Side-chain changes in a minibinder against TabA

The starting design is a helical minibinder of 88 residues, set against the strands, loops and a short helix of the toxin-antitoxin biofilm protein TabA from Clostridium. All structures and effects of sequence changes described here are inferred by computation rather than measured.

Target sequence: MILDKIENSKQYFCLNSNLEKAFKFLVDNNFKELADGRYEIDSDNVYALVQSYTTKDCKDNKWESHEKYIDIQYIASGEETIVWTPVKELTISENLLEERDVIFYNETNYFSDLNLKEGYFGIFFPEDGHKPCFISNKPAEIKKVVLKVKA

Starting design: RRRLSEEEAFRLADAFQEALNARQGSDSLGLSNQARRILFEAYEAGLDADEVLRRLEEVRDIARKMEYDEAVELLDRLEREVERLMRR

Computed backbone of the complex, before any changes:
Amino acid sequence: MILDKIENSKQYFCLNSNLEKAFKFLVDNNFKELADGRYEIDSDNVYALVQSYTTKDCKDNKWESHEKYIDIQYIASGEETIVWTPVKELTISENLLEERDVIFYNETNYFSDLNLKEGYFGIFFPEDGHKPCFISNKPAEIKKVVLKVKA
Amino acid sequence: RRRLSEEEAFRLADAFQEALNARQGSDSLGLSNQARRILFEAYEAGLDADEVLRRLEEVRDIARKMEYDEAVELLDRLEREVERLMRR
């Protein structure tokens, strides 16, 4: 798992040949003007999900991981806490890899808070369990970009 | 002619979000929020069924562009439930 600001993204390009394409998409776009939806960057190797939502209590979200794609979760506007722990600390509740690229996990008390604000990203590899979480007692509007980079 | 009550709008929005999150996880949070906002506007502004369904169809088009086949199906079910309740 990597947590950093967009200005520091170049140091991570060597980790996977498609990461540079993903970060270029983040740098080249004004997401306040870009419509929500799916954007193809390099066929099914790199694509983006542009999302708008209001943060809520994280109790309704599940711990998850992905095997086929690396997640880059970028905050274009607003802020969000994402909780993280290695998948080795998690127990599987539902494995959906054959139908879609997700595994769900049971709740755990062993995790770290990742606080992301505008201009920050998290990189979640297949070994990284994560869950979007709203820790503040006030809802907030978020514009988030989830980049899917084939692992 | 029937309008959604506050209780119906909360129930529909929560049920849709729960069902979608169970299959798509956090990648679907944007779609869930868009549907929730439509249902609450339907209650608050007193929208009729045709207007609610039209706006939900726009969310379903977004789901198609995202290639979320299960979200497309769940939005279809949500639209049918809205129609059933608002025609009572």

Helix 2 lies at the centre of the interface. Its S26 hydrogen-bonds to target E64, and its L29 and N33 rest against target Y53. Binder D27 lies against target L49, makes a backbone hydrogen bond to Q51 and pairs with K148, although the target's acidic E64 and D71 are close by. Further out, binder M66 and E67 meet target R38, while binder R23 and E70 meet target R100.

The first variant combines N33Y and M66D, and with both in place the binder is predicted to bind TabA far worse. Beforehand, N33 leans on target Y53 and M66 covers target G37 and R38; afterwards, the binder cannot be placed reliably. A tyrosine may be too large, or an aspartate a poor substitute for a nonpolar contact, but the two effects cannot be separated. The start remains the working design.

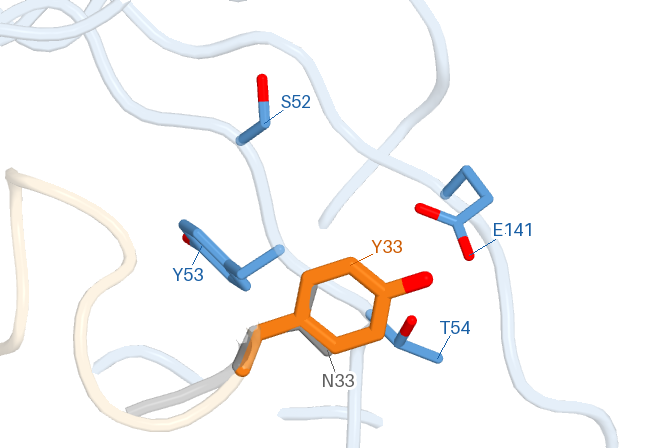
N33Y laid onto the earlier design's pose, with the old side chain gray, the new one orange, and target S52, Y53, T54 and E141 blue. Only one of the repeated predictions is pictured each time, with dashes for its possible hydrogen bonds; the text goes by what most predictions agree on, which may be fewer bonds.

It would seem that E70Q, in helix 4, leaves predicted affinity about where it was. The glutamate's salt bridge with target R100 gives way to a glancing contact, while binder D14 gains a salt bridge with target K59. One may offset the other, or the original pair may contribute little. The edit is not kept.

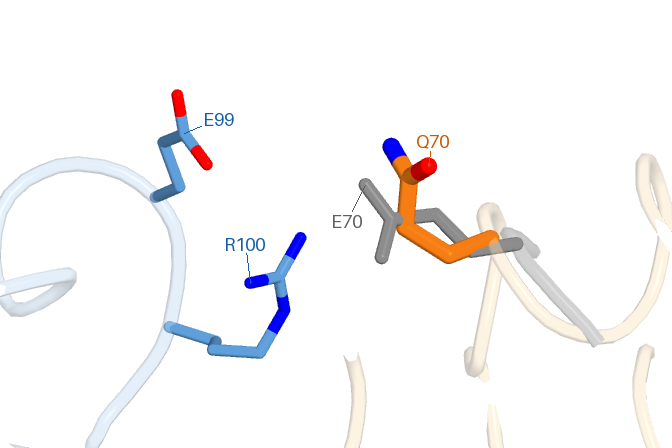
E70Q beside target E99 and R100.

For D27F with N33G, predicted binding deteriorates relative to the working design. Phenylalanine removes the charge that pairs with target K148, and glycine removes the side chain lying against target Y53. The resulting pose is too uncertain to read new contacts from, and this variant alone cannot say which edit is responsible.

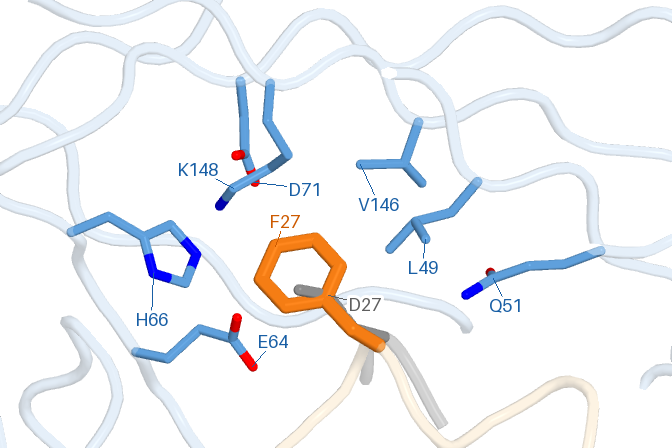
D27F among target L49, Q51, E64, H66, D71, V146 and K148.

With R36K introduced in helix 2, computed affinity holds roughly steady. The arginine sits near the like charge of target K56, whereas the lysine forms a salt bridge with target D57. That looks more comfortable, but ion pairs often gain little when water competes for them, which may be the case here. R36 stays.

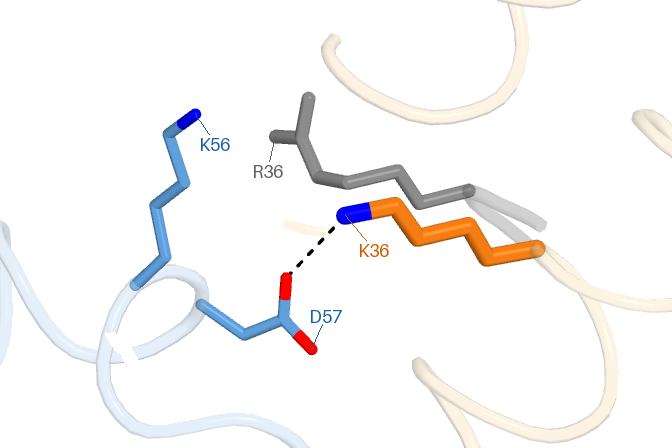
R36K with target K56 and D57.

I'd call N33G on its own a predicted winner, and it enters the working design. The asparagine rests against target Y53, which the glycine only grazes. Less contact does not obviously explain a gain; my inference is that space is tight and the helix settles more easily without a side chain here. This also points to D27F as the liability in the earlier pair.

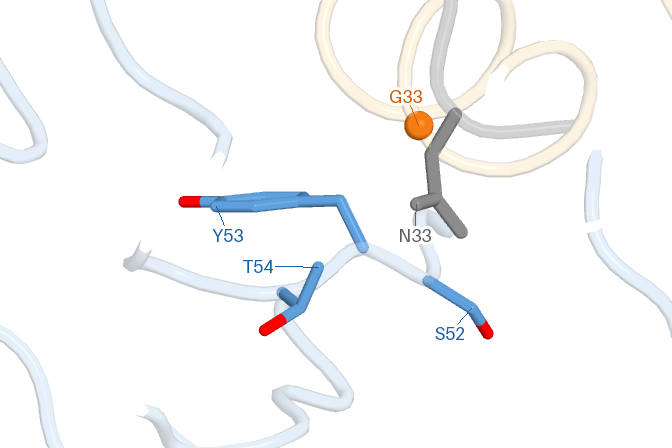
N33G next to target S52, Y53 and T54.

With Q24E and K65T in place, the binder is expected to bind far worse. Q24 in helix 1 and K65 in helix 3 only brush target R100 and R38, respectively, and the variant has no dependable pose. Both edits make the binder less positive near target arginines, which might have seemed helpful, so these light contacts do not explain the loss.

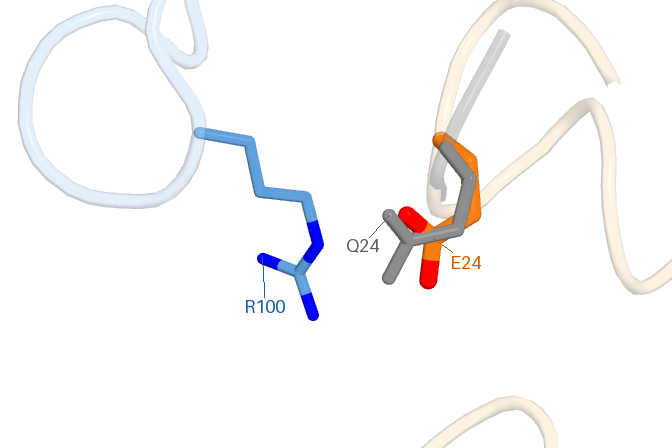
Q24E laid onto the earlier design's pose, near target R100.

G25V would seem to leave modelled affinity far lower. This glycine occupies the loop leading into helix 2, just within reach of target E64 and F104, and with valine there the binder finds no convincing placement. A branched side chain could crowd the target, or the turn could need backbone angles that only glycine adopts easily.

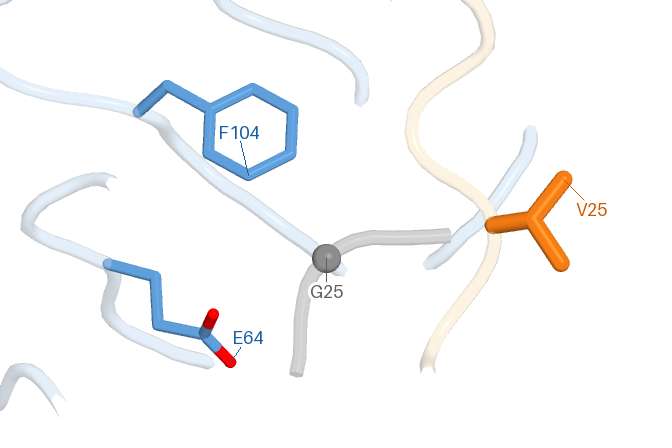
G25V laid onto the earlier design's pose, with target E64 and F104.

Next is S28N, in helix 2; against the working design, predicted binding declines. Serine and asparagine both make only marginal contact with target Q51, and binder R36 even gains a hydrogen bond to the backbone of target D57. The contacts offer no clear reason for the result, and the serine is retained.

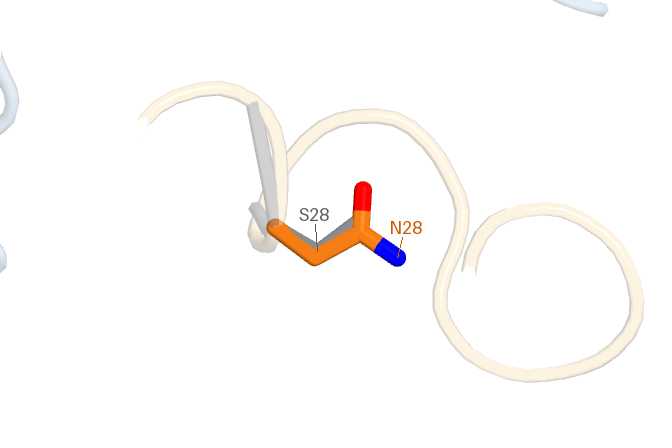
S28N, with no target residue close enough to be drawn.

Once D27K is introduced, computed affinity falls steeply. The aspartate sits against target L49, bonds through the backbone to Q51 and pairs with K148, but the lysine variant cannot be positioned with any certainty. The nearby target acids E64 and D71 might seem to invite a positive charge. Presumably the lost pairing with K148, or the extra length, outweighs that attraction.

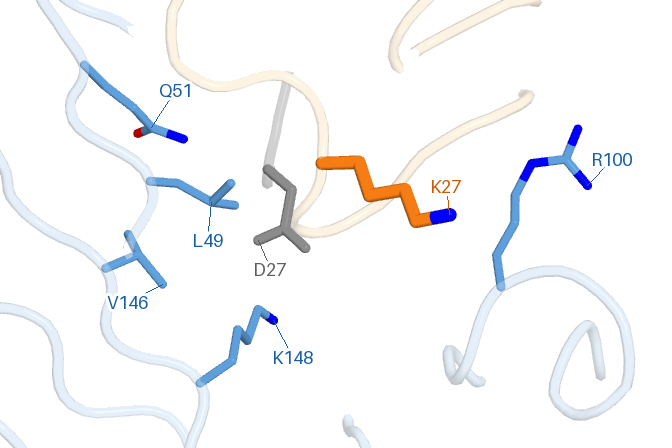
D27K laid onto the earlier design's pose, among target L49, Q51, R100, V146 and K148.

I'd count L29M with Q34R, both in helix 2, a loser for predicted binding. Methionine keeps the leucine's contact with target Y53 and also reaches target C58 and C133. Arginine replaces the glutamine's hydrogen bond to target D36 with packing and a salt bridge. The added contacts do not account for a loss, though ordering longer, flexible side chains may carry a cost.

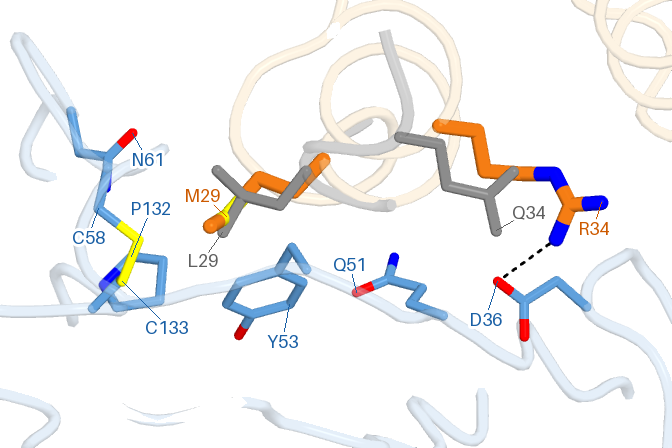
L29M and Q34R with target residues including D36, Y53, C58 and C133.

With D27T in place, the binder is predicted to bind the target worse. Threonine preserves the contact with target L49 and the backbone hydrogen bond to Q51, but gives up the salt bridge with K148. It also relieves the repulsion from target E64 and D71, apparently without enough benefit. This is the cleanest suggestion that the aspartate's charge matters, and it fits the phenylalanine and lysine variants too.

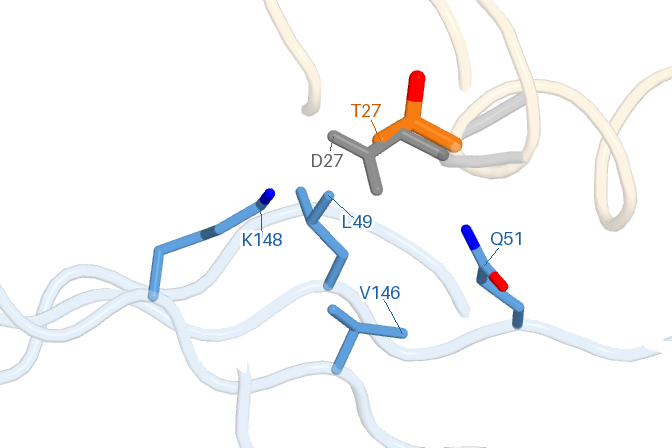
D27T beside target L49, Q51, V146 and K148.

Pairing L29M with I62R appears to leave predicted affinity lower. Methionine again extends from target Y53 to C58 and C133. In helix 3, the isoleucine lies against target D36, which the arginine hardly reaches, and binder Q34 loses its hydrogen bond to that same aspartate. Both L29M variants also alter the contacts at target D36, so the methionine cannot be blamed by itself.

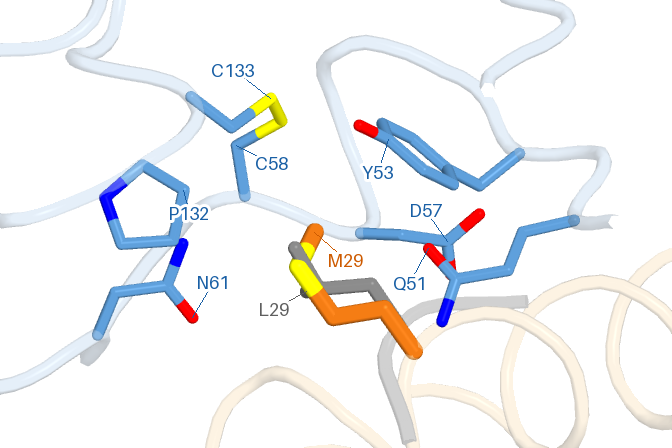
L29M among target residues including Y53, C58, P132 and C133.

For N21D together with R37Y, modelled binding deteriorates sharply. Binder position 21, in helix 1, trades a hydrogen bond to target N61 for a salt bridge with target K56. In helix 2, R37 loses its salt bridge with target E141, and the tyrosine finds no lasting partner. Either lost interaction could matter, and the new ion pair does not seem to compensate.

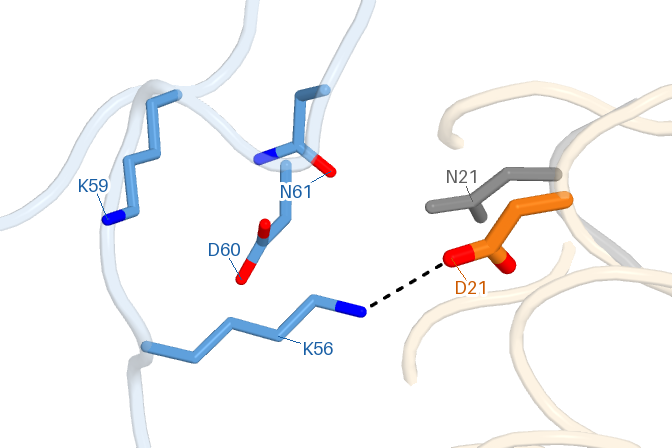
N21D with target K56, K59, D60 and N61.

When E70Q is introduced again, now on the design carrying G33, expected affinity holds about level. The salt bridge with target R100 once more shrinks to a light touch, this time with no new pair elsewhere. That suggests the bridge is dispensable, though the working design keeps E70.

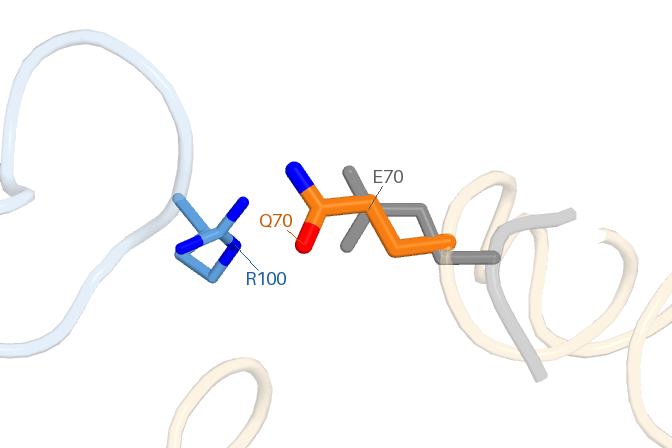
E70Q next to target R100.

I'd call Q24F a winner by a wide margin for predicted binding, and it is carried forward. Where the glutamine in helix 1 only skims target R100, the phenylalanine lies against it. An aromatic ring suits arginine, offering a broad surface to its aliphatic stem and possibly a cation–π interaction to its charged head. Set beside E70Q, this suggests that covering R100 is worth more than pairing with its charge.

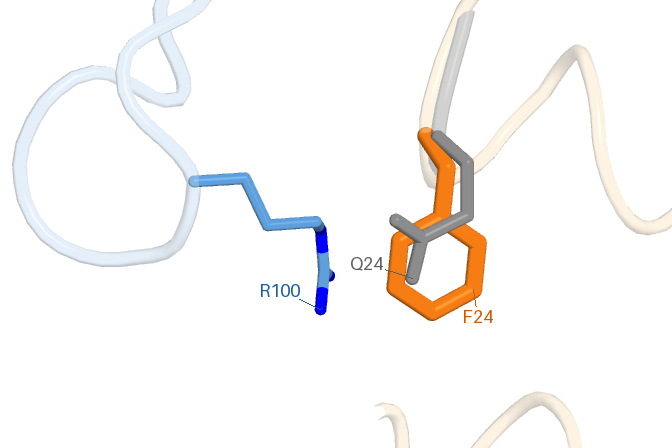
Q24F beside target R100.

With F10E and K65Q added, the binder is predicted to bind better, and both join the working design. F10 in helix 1 has no persistent target contact, while the glutamate comes just within reach of target K56. At binder position 65, a lysine that grazes target R38 becomes a glutamine hydrogen-bonded to its backbone. The new bond and the more favorable electrostatics at both sites are reasonable explanations, but neither edit is tested alone.

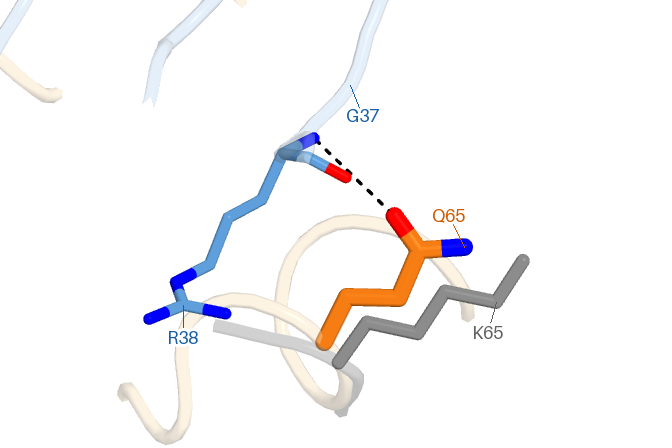
K65Q with target G37 and R38.

It would seem that L29R leaves computed affinity essentially unchanged. The leucine contacts target Y53 and C58; the arginine lies along Y53 and C133 and hydrogen-bonds to target N61. Meanwhile, binder N21 loses its own bond to N61, and binder R36 stops resting on target K56. The gains and losses may simply cancel, and L29 stays.

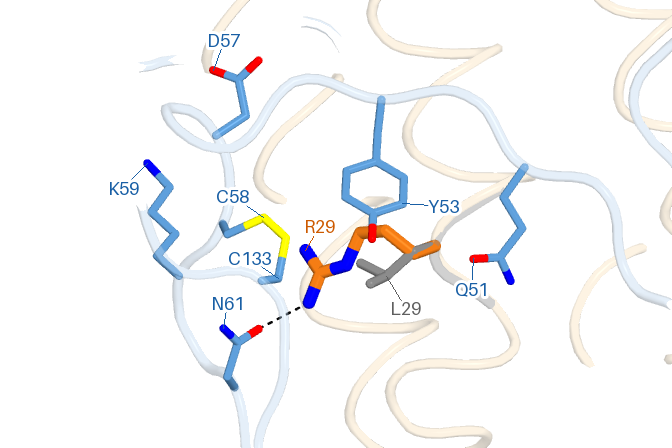
L29R among target residues including Y53, C58, N61 and C133.

For Q17E with Q65R, predicted binding weakens relative to the working design. Q17 in helix 1 rests on target D57 and hydrogen-bonds to its backbone, whereas the glutamate merely brushes target K56. R65 loses the glutamine's bond to the backbone of target R38 and only skims target D36 to R38. Each edit swaps a neutral amide for a charge of the same sign as its former partner, so either could be at fault.

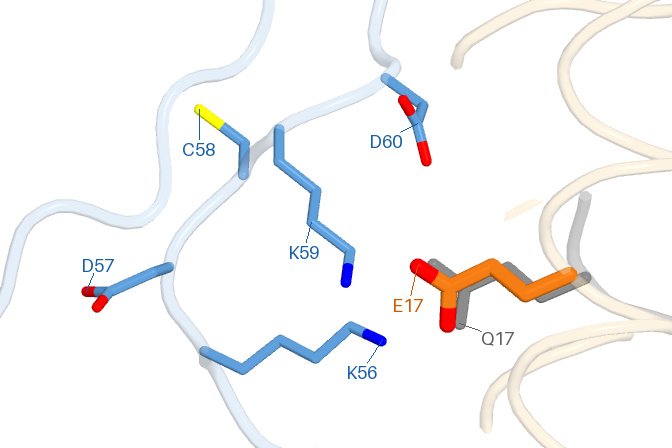
Q17E beside target K56, D57, C58, K59 and D60.

The best design overall carries F10E, Q24F, N33G and K65Q. Its interface is modelled with confidence, and it is predicted to bind far better than the start.

Final design: RRRLSEEEAERLADAFQEALNARFGSDSLGLSGQARRILFEAYEAGLDADEVLRRLEEVRDIARQMEYDEAVELLDRLEREVERLMRR

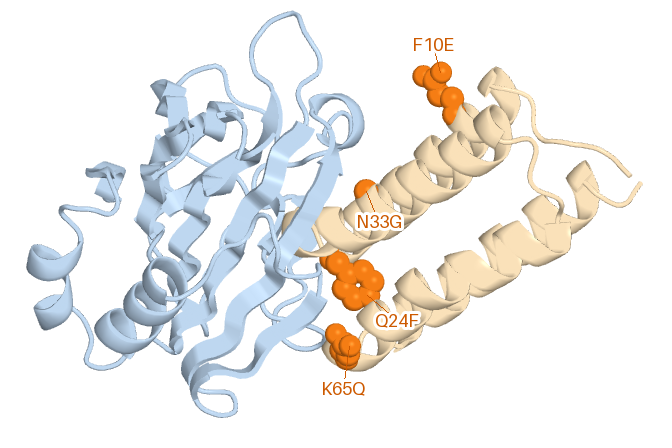
The whole final complex, with the target pale blue, the binder pale orange and the side chains that differ from the start as orange spheres.

The predictions favor a compact centre for a TabA binder: glycine at 25, serine at 28 and an aspartate at 27 that can pair with target K148, with S26 bonding to target E64 alongside. Facing target Y53, they prefer glycine at binder position 33 and accept leucine or arginine at 29. The largest predicted gain comes from an aromatic ring at 24 against target R100. Around this centre, the best design uses neutral amides at 17, 21, 34 and 65 to hydrogen-bond to the target, and nonpolar side chains at 62 and 66, although the evidence for these, as for E10 and R37, comes only from paired edits.

The predictions argue against valine in the loop at 25, asparagine at 28 and giving up the aspartate at 27, and more tentatively against putting charges in place of those amides. They give little reason to chase extra salt bridges, which repeatedly appear in variants with no gain in expected affinity.